A tryptophan in a loop near the end of the chain is the landmark of this site on the Arm DNA-binding domain-containing protein from Pseudomonadota. Beside it lie a methionine-bearing helix and neighbouring strands, and a nanobody is placed across all three. Every structure and binding outcome here is predicted by computer, not measured at the bench.

The target: MAVLTDTKARHIKPDDKPLPHGGITGLTLHPSSVKGRGKWVFRYVSPVTQKRRNAGLGTYPEVSIAEAARTARIMCKMASESIAVWHSNRS

The starting nanobody: DVQLVESGGGVVQPGGSLRLSCVASGYTGVLFLMGWYRQAPGKEREKVAHIDFFGRTEYADSAKGRFTISRDESKNTVYLQMNSLRPEDTAAYYCRADSLSRRRSYWGQGTLVTVSS

Here is the predicted structure of the unmutated complex.
Amino acid sequence: MAVLTDTKARHIKPDDKPLPHGGITGLTLHPSSVKGRGKWVFRYVSPVTQKRRNAGLGTYPEVSIAEAARTARIMCKMASESIAVWHSNRS
Amino acid sequence: DVQLVESGGGVVQPGGSLRLSCVASGYTGVLFLMGWYRQAPGKEREKVAHIDFFGRTEYADSAKGRFTISRDESKNTVYLQMNSLRPEDTAAYYCRADSLSRRRSYWGQGTLVTVSS
């Protein structure tokens, strides 16, 4: 499946169907009321409740396709691990 | 960029309660970790509690049994319910939030908690 491009994403219209990312299962760009803007939605299984949940990952284009994908990958990794910890000692 | 605004600090007698709030704004992505640190005068800033995106929590030993961290459904607001407050809890309390996709930690300006007779 082809990965979503900026060309396709920036032409999303309010009445379009959600656009799958194509490279990350469960990651989709949902249209907003404004052409060229959308909301990232990521479907995952909660490690706490074991139920399917949807997470909003922010809005396109402020959250890029690459950032949304990176966030989804990190969420999957952390969901499969034990308790989350502070990453790096940056404060 | 992400802005964190704390509220709910104040002056309270020993044994009292306060509820701190921290609201994140300015970034529409995901804050994986949110939590609370505190710093008393002359001491190092120390972790009090944190909560991850999935609702899993950790507490410092000094907070266990007295403090409860929670996060609203939006995941942009975190709370610290502080019960059975002691003079030793007097400190500036700081909200922290981490965005792993941007590899950044964000801090609030702090809210002062004073526990005295």

Residues are numbered sequentially along each chain, not by an antibody scheme. That tryptophan is the target's W86, and the helix carries its T71, I74, M75 and M78. Each step makes replacements in the running best, initially the starting nanobody, and is compared with it.

Step 1 is R56→L + E58→F, in CDR2. The binder's R56 rests against the target's V48 and I83 and hydrogen-bonds to the backbone of M78 and E81, while the binder's E58 lies on I83. The pair comes out behind in the prediction. Leucine keeps only V48, and phenylalanine just grazes I83 and H87. Neither side chain can hydrogen-bond, so losing the arginine's backbone bonds is a plausible cost.

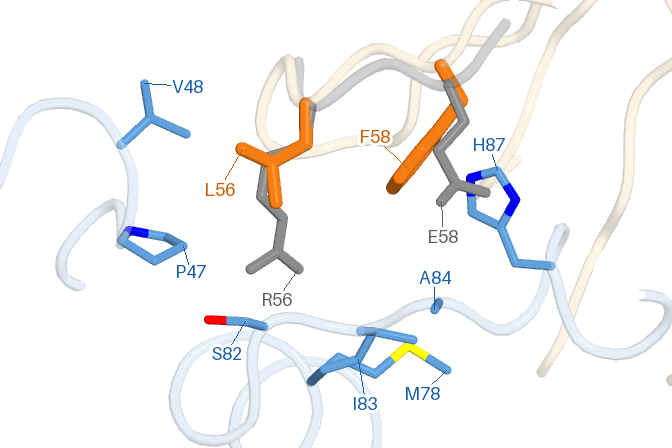
R56→L + E58→F near the target's V48, M78 and I83, with old side chains gray, new ones orange and target residues blue. In every panel, a dashed line is a polar contact in that particular model; the text counts only contacts that most of the models share.

Step 2 tries T28→D in CDR1, where the threonine only brushes the target's L57, G58, T59 and V63. The modelled interaction stays about the same, and the threonine remains. Aspartate settles against G58 and T59 and hydrogen-bonds to T59's backbone and side chain. It also sits near the target's negative E62, which may offset the gain.

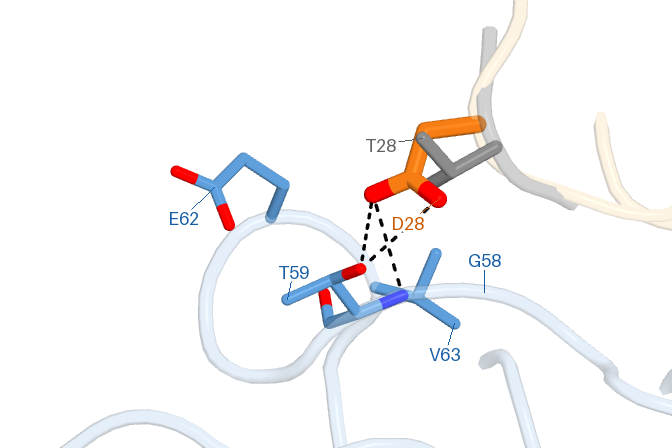
T28→D beside the target's G58, T59 and E62.

In step 3, F54→I replaces a CDR2 ring nestled among the target's Y44, P47, M75, M78 and A79. The modelled interaction gets far weaker. No reliable pose emerges, so there are no new contacts to read, but a short, branched side chain probably fits this hydrophobic patch poorly.

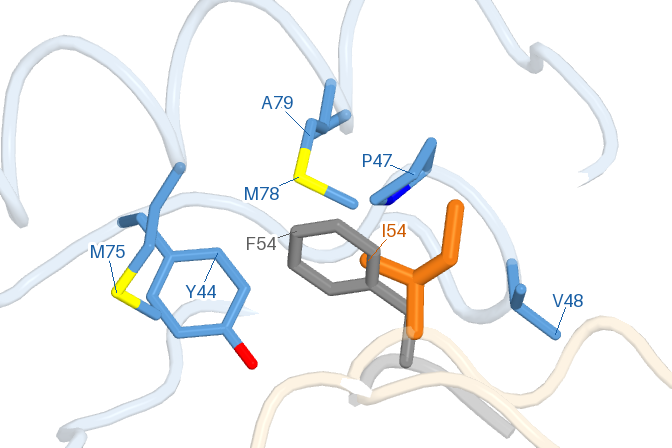
F54→I among the target's Y44, P47, M75, M78 and A79.

Step 4, R96→F + D98→Y, changes two CDR3 residues that lean on the target's W86. The prediction hardly moves, and neither is kept. Tyrosine still meets W86, but phenylalanine finds no steady partner. The nanobody shifts, gaining some hydrophobic contacts while losing others, along with the salt bridge from its R102 to the target's E67. The exchanges seem to cancel.

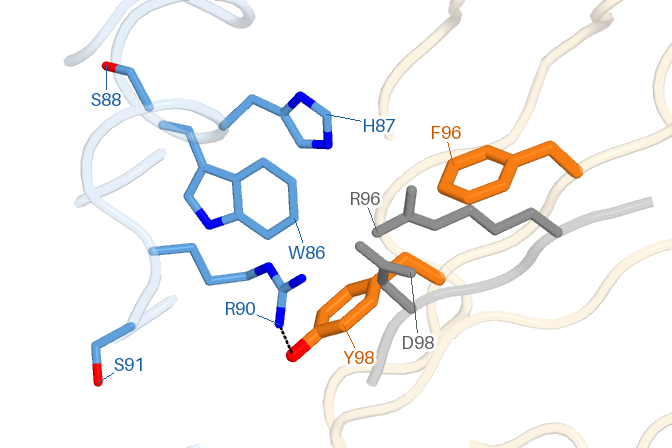
R96→F + D98→Y near the target's W86, H87 and S88.

Step 5 combines L33→Y + S105→D. The CDR1 leucine touches the target's W86, and the CDR3 serine has no lasting target contact. This design comes out ahead in the prediction and becomes the running best. Y33 spans the target's M78 and W86, and the binder's D98 gains a hydrogen bond to W86. D105 stays clear of the target, so the larger ring bridging helix and loop is the likelier cause, though the pairing leaves that unproven.

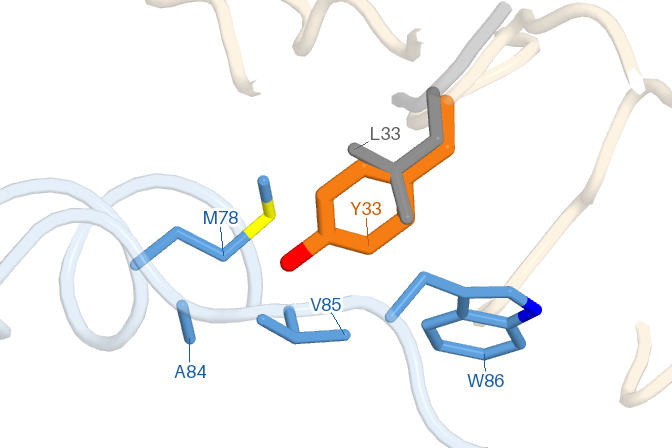
L33→Y with the target's M78, A84, V85 and W86.

With step 6 comes F54→L, at the ring surrounded by the target's Y44, P47, M75, M78 and A79. The modelled interaction gets weaker. Leucine holds Y44 and P47 but lets go of the helix, and the binder's F53 trades the target's A55 for M78. Being hydrophobic is apparently not enough without the ring's reach.

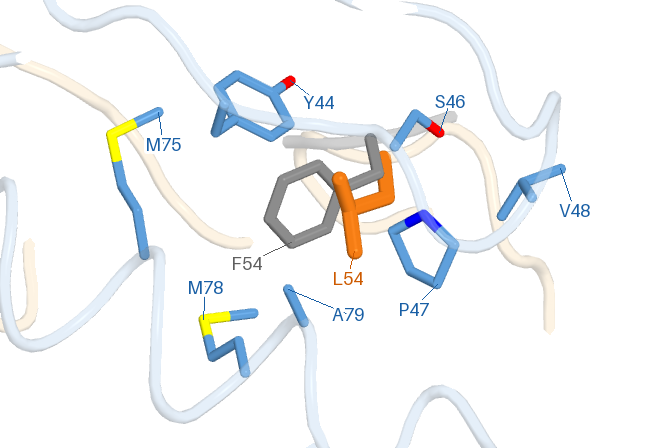
F54→L facing the target's Y44, P47, M75 and M78.

Step 7 applies T28→D to the design carrying Y33 and D105, where the threonine still only skims the target's L57, G58, T59 and V63. It comes out ahead in the prediction and joins the running best. Aspartate again lies against G58 and hydrogen-bonds to T59, with E62 nearby. These contacts match those of step 2, so they do not explain the different outcome; a replacement's value may depend on the rest of the binder.

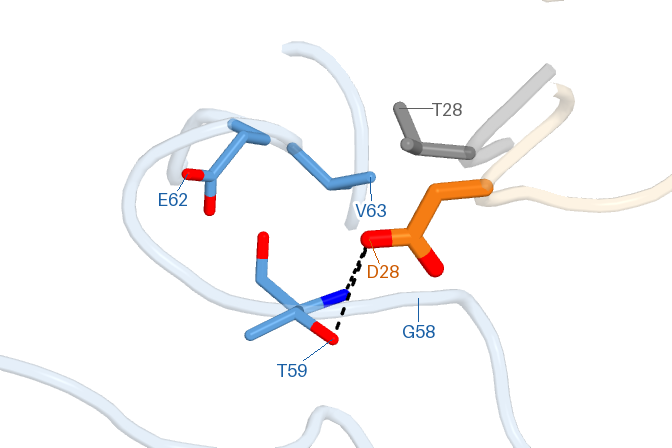
T28→D next to the target's G58, T59, E62 and V63.

Step 8 is D28→F + R56→V. The aspartate bonds to the target's T59, and the arginine touches V48 and bonds to the backbone of M78 and E81. In the prediction, the result falls far behind. Phenylalanine rests on the target's E62, valine scarcely reaches V48 and I83, and the pose shifts, with the binder's Y33, R96 and D98 losing contacts to W86. Removing polar anchors at two separate places probably unsettles the whole interface.

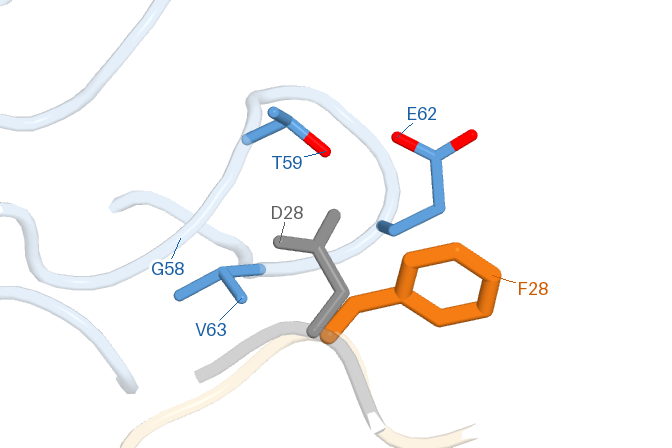
D28→F by the target's G58, T59 and E62.

Step 9 makes R56→S alone, again changing the residue that links the target's V48 with the backbone of M78 and E81. The modelled interaction becomes much weaker. Serine makes only glancing contact with V48. The binder's D52 also leaves the target's M78, and its R96 and D98 lose contacts with W86. Serine is polar but presumably too short to reach the backbone that arginine holds.

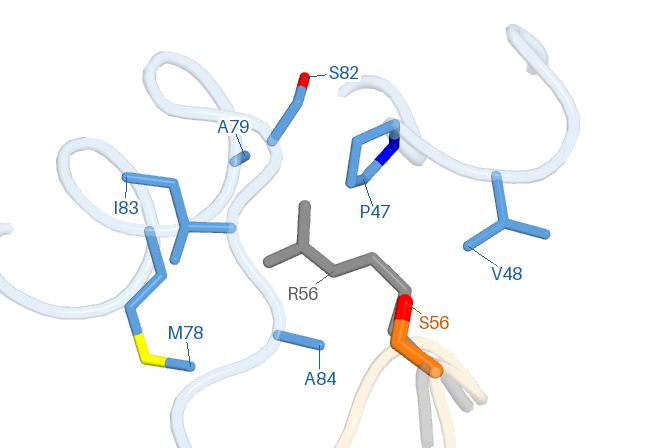
R56→S near the target's V48, M78 and I83.

In step 10, F53→H + R96→K changes a CDR2 ring lying on the target's Y44, A55 and M75, and the CDR3 arginine against W86. The design comes out behind in the prediction. Histidine retains only M75, while lysine leaves W86 and merely brushes H87. A smaller, more polar ring may cover the patch less well, and lysine lacks arginine's flat end for lying against a tryptophan. Either could be responsible.

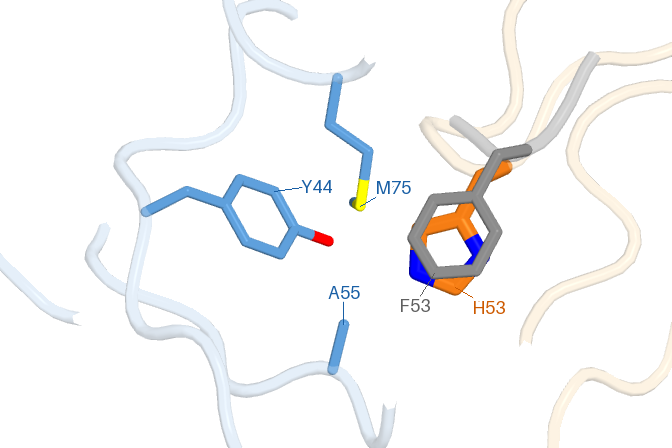
F53→H with the target's Y44, A55 and M75.

Step 11 is D52→W + F53→W in CDR2, where the aspartate touches the target's M78 and the phenylalanine covers Y44, A55 and M75. The modelled interaction weakens sharply, and no trustworthy pose is found. Adjacent tryptophans may simply be too bulky for this loop's place against the helix.

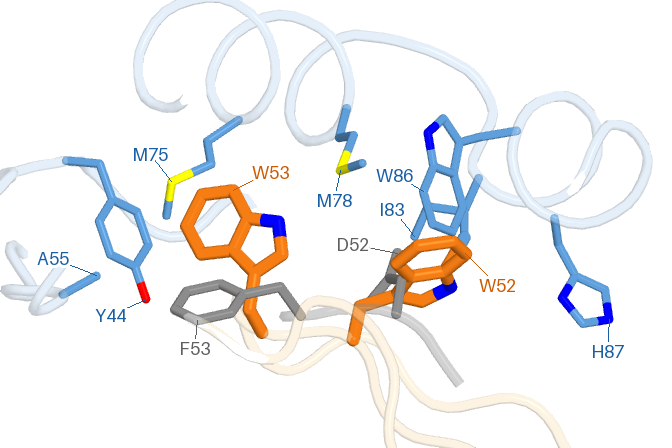
D52→W + F53→W near the target's Y44, A55, M75 and M78.

Step 12, Y33→A, trims the side chain that spans the target's M78 and W86. The prediction puts it behind the running best. Alanine still touches W86 but not M78, and the binder loses D52's contact with M78 and D98's hydrogen bond to W86. This suggests that the tyrosine both fills space and steadies its neighbours.

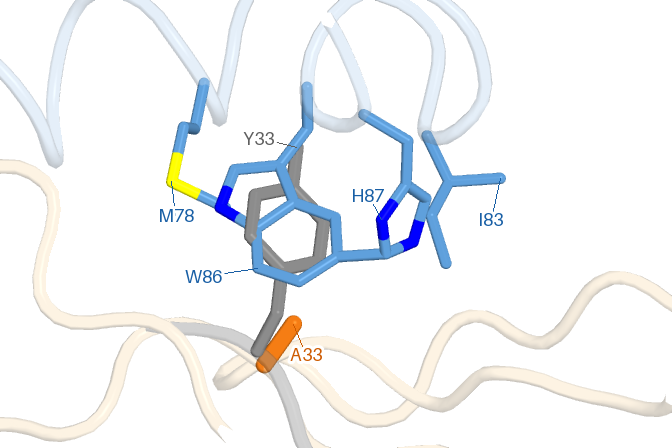
Y33→A beside the target's M78 and W86.

Step 13 makes F32→E, at a CDR1 ring lying along the target's T71, I74, M75 and M78. The modelled interaction gets stronger, and E32 enters the running best. Glutamate touches only I74 and M78 and forms no salt bridge, so its contacts do not account for the gain. Perhaps removing the ring lets nearby residues settle more closely.

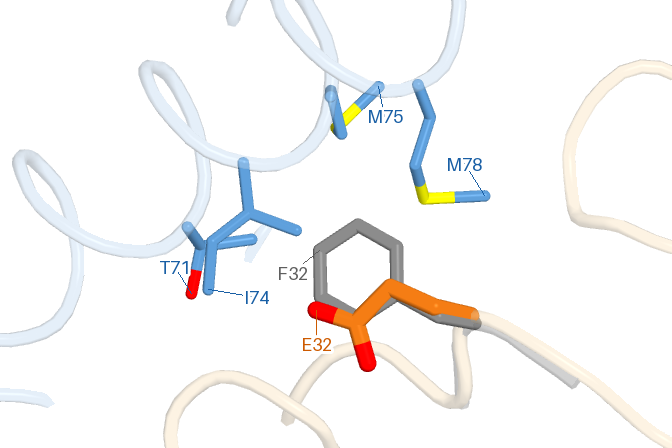
F32→E along the target's T71, I74, M75 and M78.

Step 14 pairs Y33→W + F54→L. The tyrosine now touches the target's M78, A84, V85 and W86 and hydrogen-bonds to V85's backbone; the phenylalanine sits among Y44, P47, M75, M78 and A79. Together they come out far behind in the prediction. Tryptophan keeps M78 and W86 but loses A84 and V85, leucine misses both methionines, and the binder's D28 and V30 loosen against the target's strand. Leucine was already unfavorable alone, and the lost backbone bond may add to the damage.

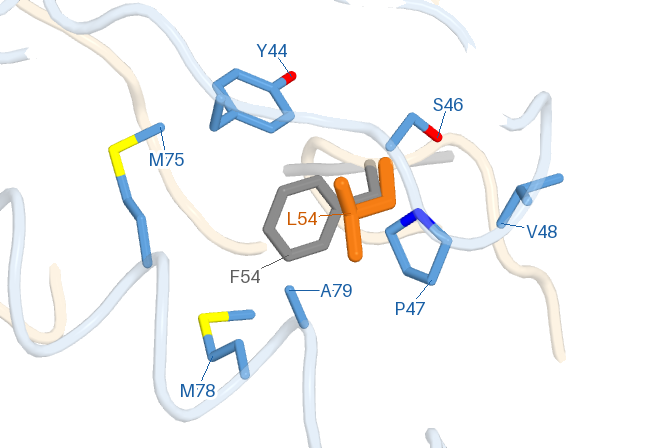
F54→L amid the target's Y44, P47, M75, M78 and A79.

In step 15, S101→A changes a CDR3 serine that touches and hydrogen-bonds to the target's T71, and bonds through its own backbone to R70. The modelled interaction is essentially unchanged, so serine stays. Alanine preserves the backbone bond and the packing on T71, implying that the hydroxyl adds little.

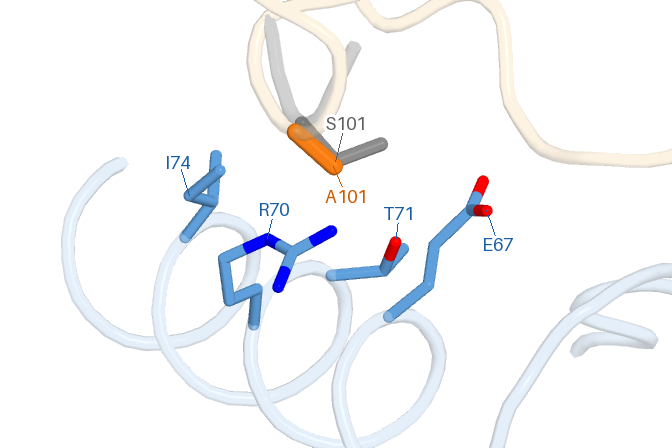
S101→A near the target's R70 and T71.

Step 16, E58→K, reverses the charge of a CDR2 residue that now just skims the target's A84. The prediction comes out level, and glutamate is retained. Lysine makes no steady target contact, so this position probably lies too far out for its charge to matter.

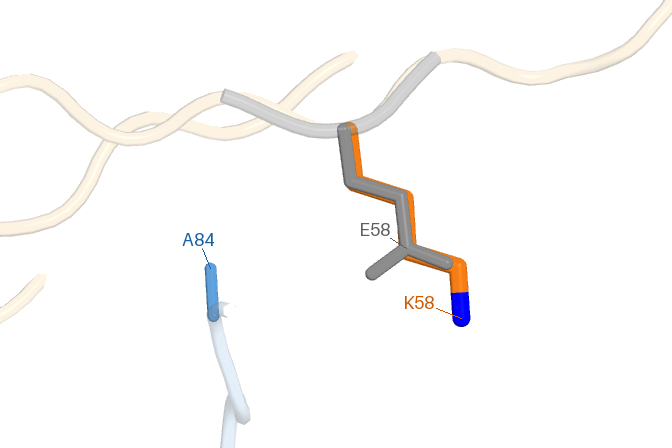
E58→K beside the target's A84.

Step 17 is D28→G + L100→H. The aspartate bonds to the target's T59, and the CDR3 leucine rests on I74. The modelled interaction gets far weaker. Glycine has no side chain to hold T59, though histidine still meets I74. The binder's D98 gains a salt bridge to the target's R90, but its Y33 loses the bond to V85, and its H50 and R96 come off W86. The missing T59 anchor is a likely contributor, although histidine may share the blame.

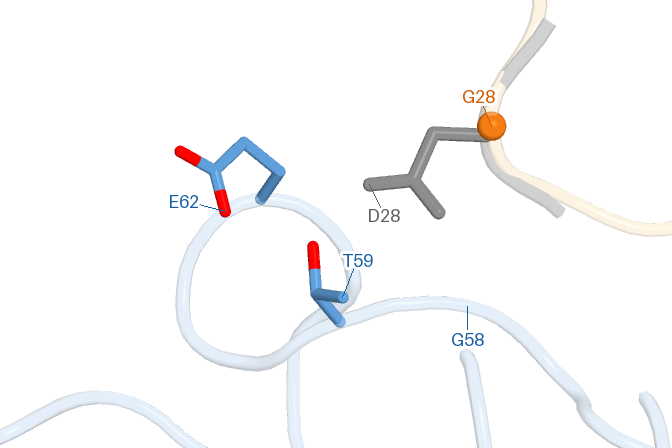
D28→G by the target's G58, T59 and E62.

Step 18 tries F54→S at the ring contacting the target's Y44, P47, M75, M78 and A79. It lands well behind in the prediction. Serine touches only P47. The binder's V30, F53 and R56 pick up nearby contacts, while V30 leaves the target's L57 and D28 loosens against T59. A small polar residue seems to leave a gap that its neighbours cannot make good.

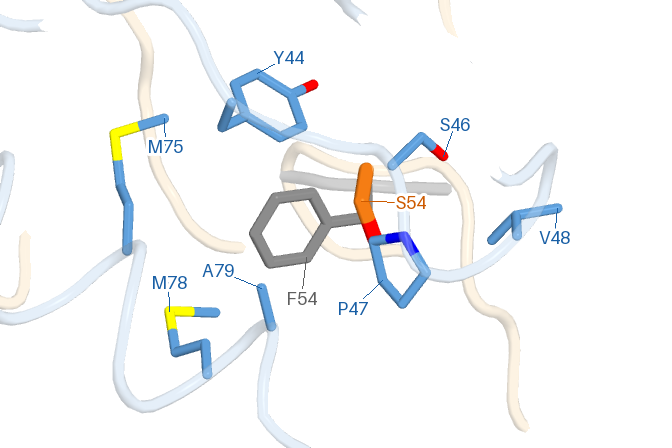
F54→S facing the target's Y44, P47, M75 and M78.

The best design overall is the one from step 13, carrying T28→D + F32→E + L33→Y + S105→D. It comes out far ahead of the start in the prediction, with a confidently modelled interface.

Its sequence: DVQLVESGGGVVQPGGSLRLSCVASGYDGVLEYMGWYRQAPGKEREKVAHIDFFGRTEYADSAKGRFTISRDESKNTVYLQMNSLRPEDTAAYYCRADSLSRRRDYWGQGTLVTVSS

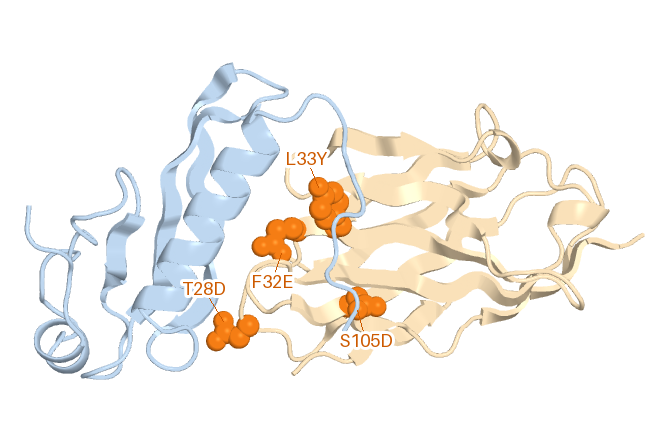
The whole final complex, with the target pale blue, the binder pale orange and side chains that differ from the start as orange spheres.

For this target, the predictions favor phenylalanine at binder position 54, filling the patch formed by the target's Y44, P47, M75, M78 and A79; isoleucine, leucine and serine all do worse. They favor arginine at 56, long enough to bond to the backbone of the target's M78 and E81, and tyrosine at 33, bridging M78 and the W86 loop. In the presence of Y33 and D105, aspartate at 28 is preferred for its hold on the target's T59, and glutamate beats phenylalanine at 32 for reasons that remain unclear.

Keeping the binder's F53 and the residues around the target's W86 also looks sensible, though that evidence comes largely from paired replacements. Binder position 58 tolerates a charge reversal, and 101 can spare its hydroxyl. The predictions discourage shrinking 33, 54 or 56, crowding 52 and 53 with tryptophans, and trading polar anchors for hydrophobic side chains.